Side-chain swaps in a minibinder against the UPF0102 protein HMPREF9004_1566

The target, HMPREF9004_1566 from Actinomycetaceae: MLRLALIVSTGKPGSGGGGMNTLTLPEKNGAKRETKDHRRILGKAGEETAAKILSEAGLVIRERNWRAGRIGELDLIAHEGEKTIIVEVRTRIGQRLGTPLESVDRRKIAKLRRLAGQWSSQNRLRQPICIDVIALGLPPQARERLPHIKEDTDLRTLGAEVTWVRGVA

The starting binder, 63 residues long: MFAILLYILSLAREGFDEYERRRAAAGSDEDRRAALEAFQEYSRKLKAFGKAHGMEVYHDVVQ

Co-folded model of the target and the binder:
Amino acid sequence: MLRLALIVSTGKPGSGGGGMNTLTLPEKNGAKRETKDHRRILGKAGEETAAKILSEAGLVIRERNWRAGRIGELDLIAHEGEKTIIVEVRTRIGQRLGTPLESVDRRKIAKLRRLAGQWSSQNRLRQPICIDVIALGLPPQARERLPHIKEDTDLRTLGAEVTWVRGVA
Amino acid sequence: MFAILLYILSLAREGFDEYERRRAAAGSDEDRRAALEAFQEYSRKLKAFGKAHGMEVYHDVVQ
């Protein structure tokens, strides 16, 4: 039976949420806000870790968190020589089994292709853009360290396991 | 191609999970070395599978 890895896409839909806080009493907001802040920071650390991995492999980071209006956002855009590589970063913690992979991830790849087209048009690129995925998986034990993760933390120092799939699109 | 990506990510997770299980249960340096070697062999096969489908896969653990 195929076992699907759940990848937490931090900094994507729902990550900037503060809407739930409007109905919460002030004295309890601290705990919820800290949890949301920890997840936001984890996402930034994941992106920073991915950027380090790319740089160590000889790529040059061109852009981070590039937004095409209301269409969406690209996590990392890098150059490998003359090639432009869009890198989607996904971070997970623990053994989260979850959402049916086919529905969520398919829409994401289609969206990445649309965003790639806009980047290419705006930058007048003549060469095709490549899309890669970097997946970072933290072991369950890392949950205890979540409050101490900073945006510049290299998640590999916390035991993050790295999968980088090149040539997705 | 999208189904192949999801399959690769699933296999990568399975490889990591098995490595972690064996490393946690290891009672000797020989056991730890064997766990790493098994993971490396698994990773070579995963990389070959990805290449056969037009994808290059980097799949490693921190030593």
């Amino acid at each position: 039976m195929l076992r699907l890895a759940l990848i937490v896409s931090t900094g994507k839909p729902g990550s900037g949420g503060g809407g739930m806080n409007t109905l919460t009493l002030p004295e309890k907001n601290g705990a919820k806000r800290e949890t949301k802040d920890h997840r936001r920071i984890l996402g930034k650390a994941g992106e920073e870790t991915a950027a380090k991995i790319l740089s160590e492999a000889g790529l040059v980071i061109r852009e981070r968190n590039w937004r095409a209006g209301r269409i969406g956002e690209l996590d990392l855009i890098a150059h490998e020589g003359e090639k432009t590589i869009i890198v989607e970063v996904r971070t997970r913690i623990g053994q989260r089994l979850g959402t049916p992979l086919e529905s969520v991830d398919r829409r994401k790849i289609a969206k990445l292709r649309r965003l790639a087209g806009q980047w290419s048009s705006q930058n007048r690129l003549r060469q095709p853009i490549c899309i890669d995925v970097i997946a970072l998986g933290l072991p369950p034990q890392a949950r205890e360290r979540l409050p101490h993760i900073k945006e510049d933390t290299d998640l590999r120092t916390l035991g993050a396991e790295v999968t980088w799939v090149r040539g997705v699109a | 191609m999208f189904a192949i990506l999801l399959y690769i990510l699933s296999l990568a997770r399975e490889g990591f999970d098995e490595y972690e299980r064996r490393r946690a249960a290891a009672g000797s340096d020989e056991d730890r070395r064997a766990a790493l070697e098994a993971f490396q062999e698994y990773s070579r096969k995963l990389k070959a599978f990805g290449k056969a489908h037009g994808m290059e896969v980097y799949h490693d653990v921190v030593q």

The site centered on the target strand from Glu161 to Arg166, whose backbone paired with a short binder strand. The binder's first helix lay alongside, reaching target Arg92, Leu101 and Ile109. All structures and effects described here came from a structural model and remain plausible but untested predictions.

Round 1. Tyr58Gly was predicted to weaken binding greatly relative to the starting design, the initial baseline. On the binder strand, Tyr58 had made a backbone hydrogen bond with target Trp164 and rested against it. With glycine, the binder could not be placed reliably. Glycine lacks a side chain and makes strands flexible, so both packing and pairing may have suffered.

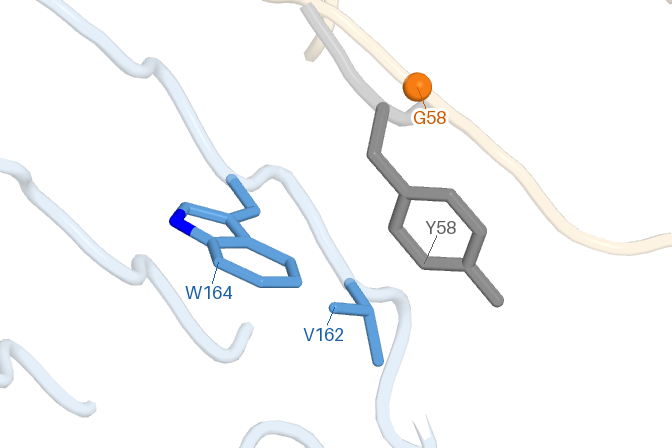
Tyr58Gly laid onto the baseline pose, with the old side chain gray, the new residue orange, and target Val162 and Trp164 blue. Here and below, any dashes link polar atoms that lie close in one sampled model; the text counts only contacts that most of the models share.

Round 2. Ser10Gln with Met55Asp was strongly disfavored by the calculation. Ser10, in the first helix, had only brushed target Arg3, Leu4 and Ala5, while Met55, in the loop before the binder strand, had lain against target Val165. No dependable complex emerged. A carboxylate beside valine could be costly, but neither swap was tested alone.

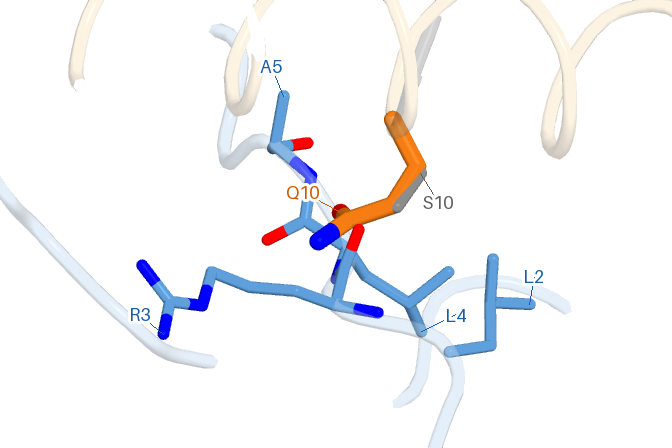
Ser10Gln on the baseline pose, with target Leu2, Arg3, Leu4 and Ala5.

Round 3. Together, Phe16Tyr and Gly54Ala were expected to reduce affinity sharply. The binder's helical Phe16 had contacted target Glu161 and Val162, and its loop residue Gly54 had grazed target Arg166 and Gly167. The variant's position was too uncertain to show whether the added hydroxyl or a stiffer loop mattered more.

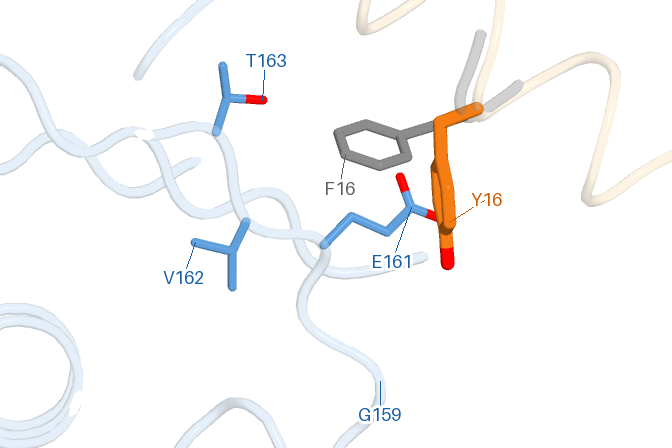
Phe16Tyr on the baseline pose, near target Glu161, Val162 and Thr163.

Round 4. The calculation disfavored His59Ile. This binder strand position went from lightly touching target Val162 and Thr163 to lightly touching Leu4, Ala5 and Leu6, because the binder docked differently. Such faint contacts did not explain the loss.

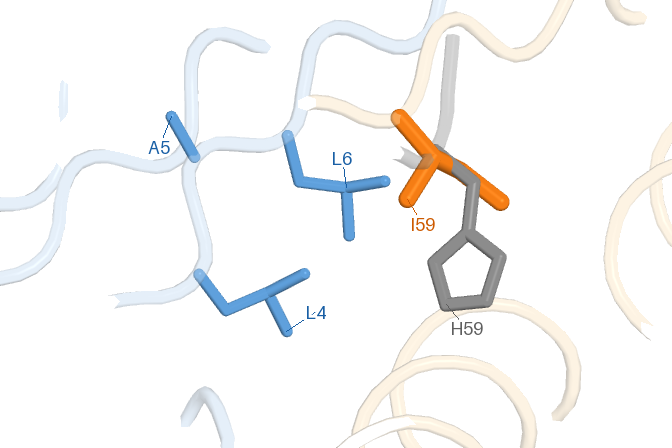
His59Ile with target Leu4, Ala5 and Leu6, the old binder laid onto the new pose.

Round 5. A large drop in affinity was predicted for Met55Trp. Methionine had fitted against target Val165, whereas tryptophan left no trustworthy binding mode. The rigid double ring was probably too bulky for this loop position.

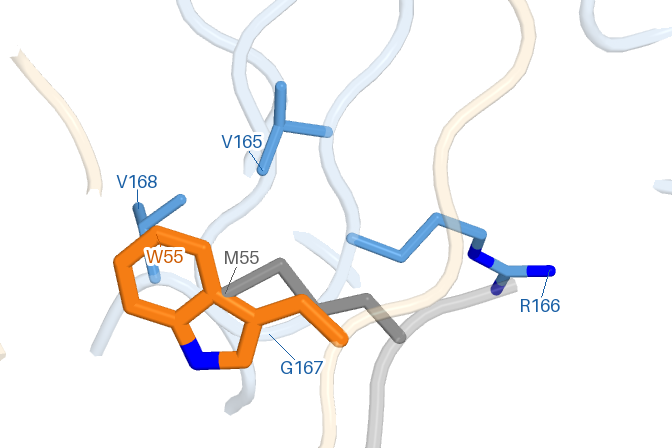
Met55Trp beside target Val165 through Val168.

Round 6. Val57Trp with Tyr58Val was predicted to weaken binding severely. In the binder strand, Val57 had skimmed target Thr163 and Trp164, and Tyr58 had paired with Trp164. The model found no convincing arrangement afterward. Either the added bulk or the shorter, branched neighbor could have disturbed the pairing.

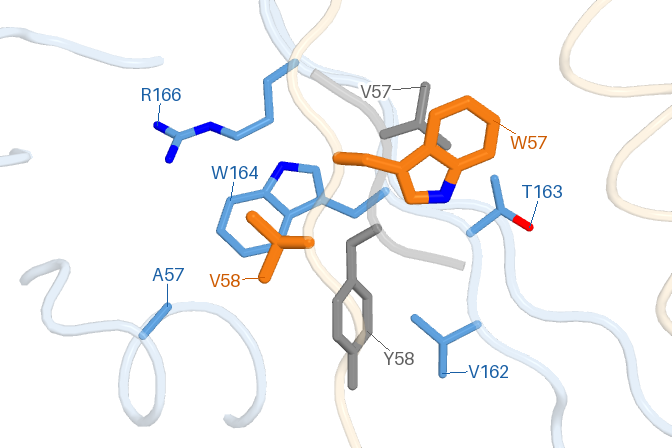
Val57Trp and Tyr58Val on the baseline pose, near target Val162, Thr163, Trp164 and Arg166.

Round 7. Val57Glu was heavily disfavored by the calculation, with no reliable placement of the binder. Valine's marginal contact with target Thr163 and Trp164 hardly accounted for this. It may instead have supported the binder's own fold in a way a charged residue could not.

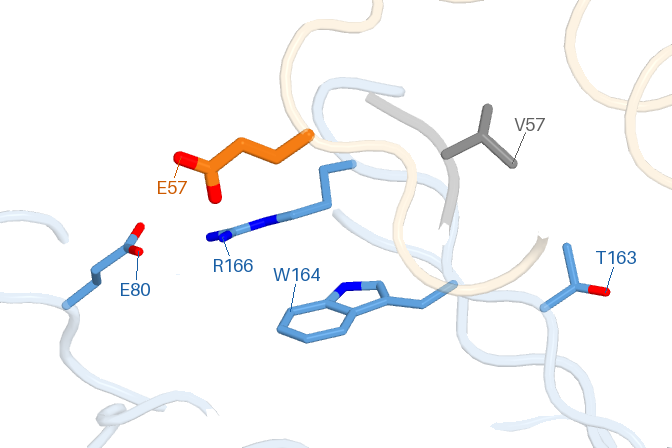
Val57Glu on the baseline pose, with target Glu80, Thr163, Trp164 and Arg166.

Round 8. Combining Leu6Phe and His59Phe was expected to reduce affinity greatly. Leu6, in the first helix, had leaned on target Leu101, and His59 had sat at the fringe of target Val162 and Thr163. The variant had no well-defined docking. Crowding by either ring was possible, but their effects could not be separated.

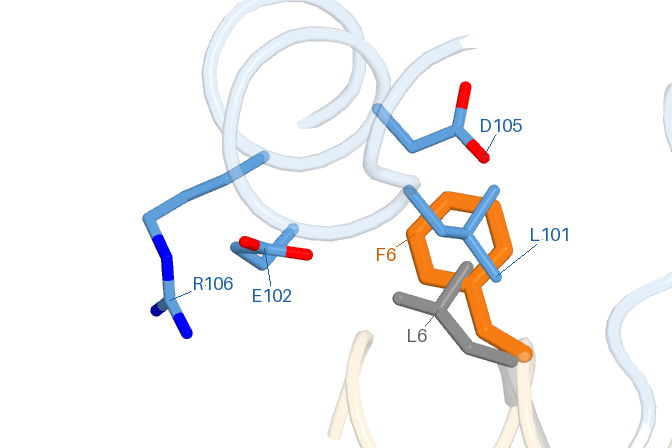
Leu6Phe on the baseline pose, with target Leu101, Glu102, Asp105 and Arg106.

Round 9. Met55His left predicted affinity about unchanged and was not kept. Histidine preserved the contact with target Val165, reached Val168 and hydrogen-bonded to the Arg166 backbone. As the binder shifted, its Arg13 bonded to the backbone of target Gly94, and its Phe16 and Glu20 met target Pro139. The extra contacts brought no net benefit, though a modest ring appeared tolerable here.

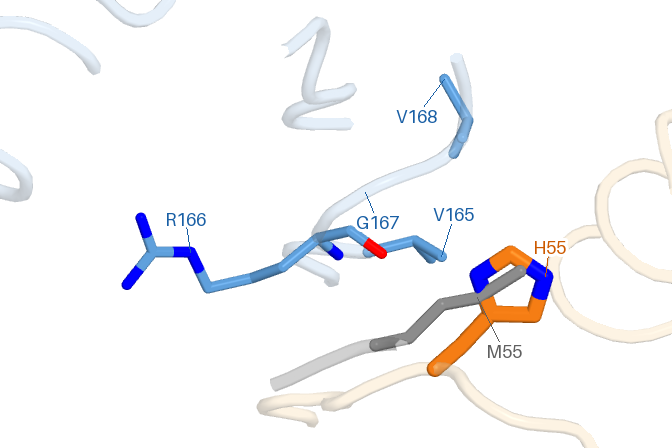
Met55His beside target Val165 through Val168.

Round 10. The calculation was indifferent to Phe2Met, so the baseline stood. At the start of the first helix, phenylalanine had covered target Asp105, Arg106 and Ile109, of which methionine retained only Ile109. The binder moved, bringing its Leu6 against target Glu102. Nonpolar contact with Ile109 may have been sufficient.

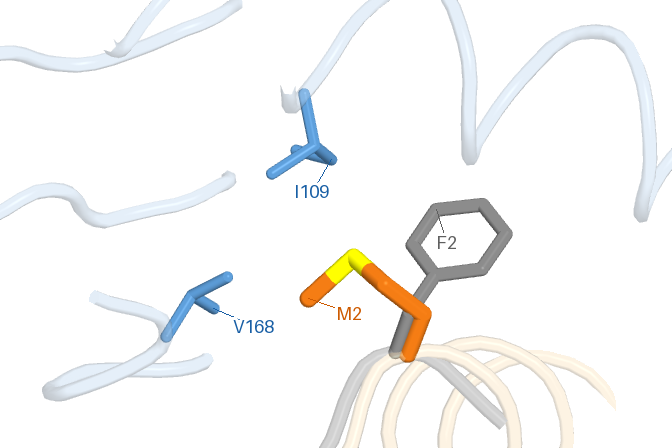
Phe2Met with target Ile109 and Val168, the old binder laid onto the new pose.

Round 11. Phe16Lys made little difference to predicted binding and was set aside. Lysine still lay against target Glu161 and replaced packing on Val162 with a hydrogen bond to its backbone. In the shifted complex, binder Leu9 reached target Thr163, while binder Tyr58 lost its packing against Trp164. Gains and losses apparently balanced.

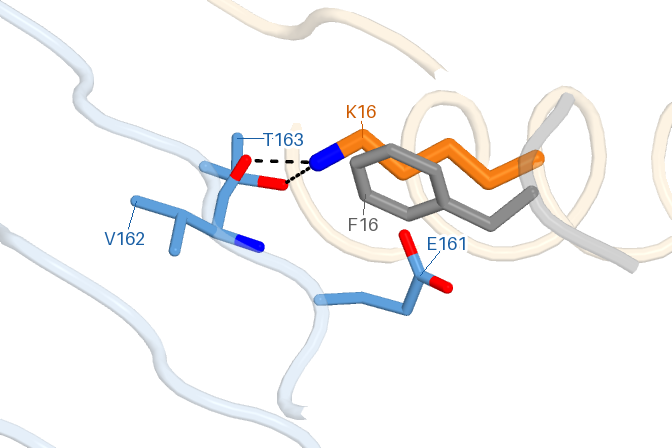
Phe16Lys with target Glu161, Val162 and Thr163.

Round 12. Glu20Val was predicted to strengthen binding and became the baseline. The glutamate, on the first helix, had sat near the likewise negative target Glu161, whereas valine settled against target Pro139. The binder shifted, its Phe16 gaining target Leu138 and Pro139 and its His59 hydrogen-bonding to Glu161. Relief of repulsion and better nonpolar packing probably both contributed.

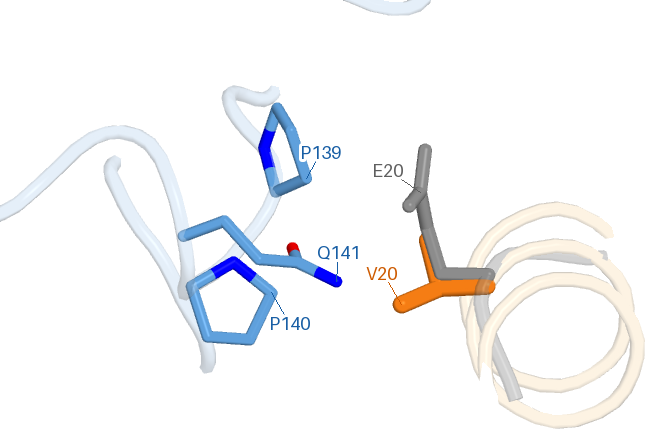
Glu20Val with target Pro139, Pro140 and Gln141, the old binder laid onto the new pose.

Round 13. Against the new baseline, Ala12Lys was strongly disfavored by the calculation. In the first helix, lysine kept alanine's contact with target Thr163 and added a salt bridge to Glu161. Binder His59 gained packing on Thr163, but binder Val61 lost Glu161. Accommodating a long, charged side chain may have cost more than the salt bridge returned.

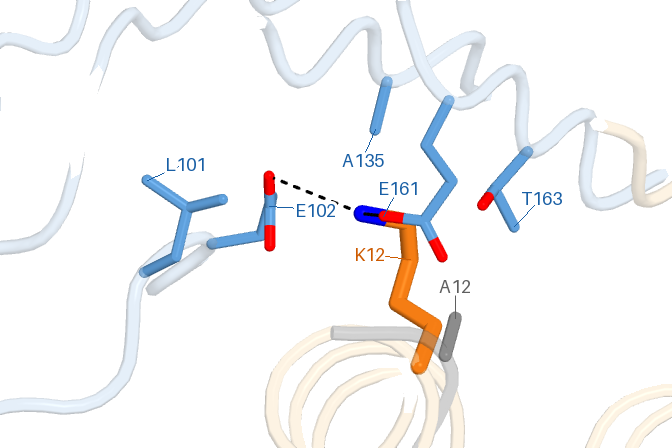
Ala12Lys among target Leu101, Glu102, Ala135, Glu161 and Thr163.

Round 14. Phe16Arg was expected to reduce affinity. Arginine formed a salt bridge with target Glu161 but gave up Leu138 and Pro139. The binder shifted so that its Arg13 met target Thr99, its His59 left Glu161 and its Val62 left target Arg156. Lysine had been tolerated before Phe16 acquired those nonpolar partners, suggesting that there was now more to lose.

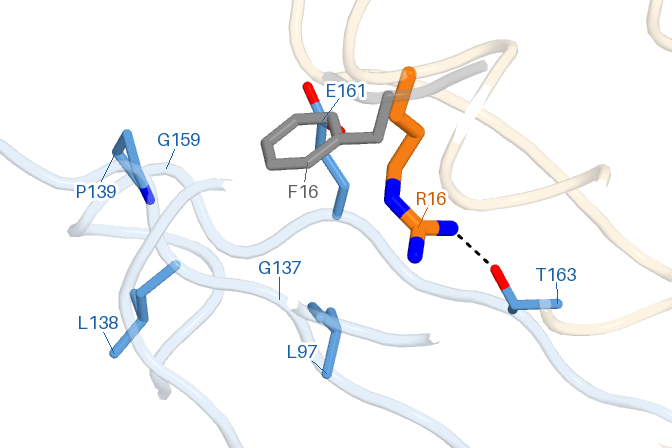
Phe16Arg near target Leu138, Pro139, Glu161 and Thr163.

Round 15. The calculation favored Tyr7Leu, which joined Glu20Val in the baseline. Tyrosine, in the first helix, had rested on target Leu4, yet leucine made no lasting target contact. The contacts did not explain the gain; leucine's preference for helices might have helped.

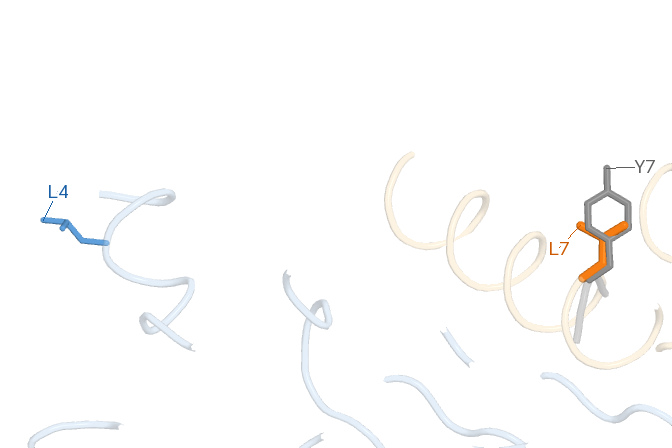
Tyr7Leu with target Leu4.

Round 16. Tyr58Gln with Asp60Tyr was expected to enhance affinity, and both swaps were kept. On the binder strand, Gln58 retained the backbone bond and packing with target Trp164 but lost Arg166. Tyr60 preserved the backbone bond to target Val162 and added packing against it. Covering that valine plausibly helped, although neither swap could be credited alone.

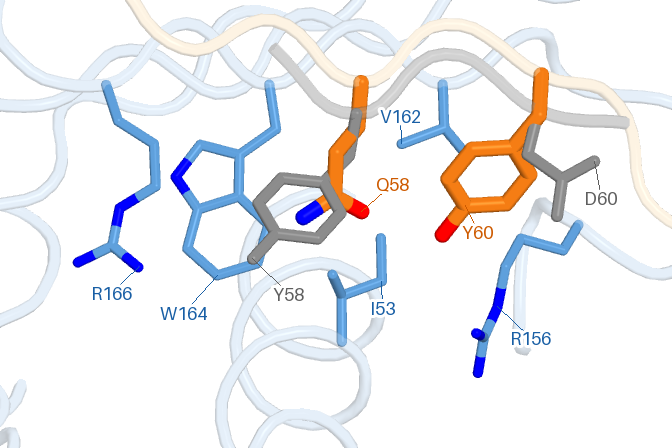
Tyr58Gln and Asp60Tyr with target Ile53, Arg156, Val162, Trp164 and Arg166.

The best design overall carried Tyr7Leu, Glu20Val, Tyr58Gln and Asp60Tyr, and was predicted to bind far more strongly than the start.

Its sequence: MFAILLLILSLAREGFDEYVRRRAAAGSDEDRRAALEAFQEYSRKLKAFGKAHGMEVQHYVVQ

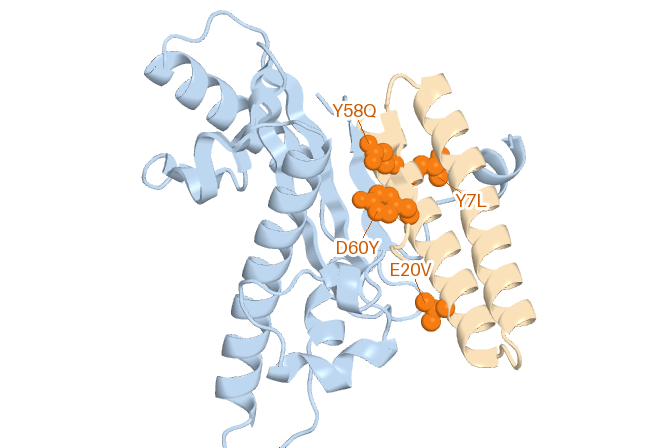
The whole final complex, with the target pale blue, the binder pale orange and side chains that differ from the start as orange spheres.

Against this target, the predictions favored a binder strand whose positions 56, 58 and 60 paired with the backbones of target Arg166, Trp164 and Val162. Position 58 suited a side chain able to lie along Trp164, either tyrosine or, alongside Tyr60, glutamine. Valine at 57 and histidine at 59 fared better than the replacements tried, and position 55 accepted methionine or histidine against target Val165.

On the binder's first helix, the predictions favored mostly nonpolar side chains: phenylalanine or methionine at 2 for target Ile109, leucine at 7, a small alanine at 12 for target Thr163, and Phe16 for target Leu138 and Pro139, accompanied by valine at 20. Leucines at 5, 6 and 9 covered target Val165, Val168 and Val104. The calculation disfavored glutamate at binder positions 20 and 57, tryptophan at 55 and glycine at 58. It also disfavored lysine at 12 and arginine at 16, even though each formed a salt bridge with target Glu161.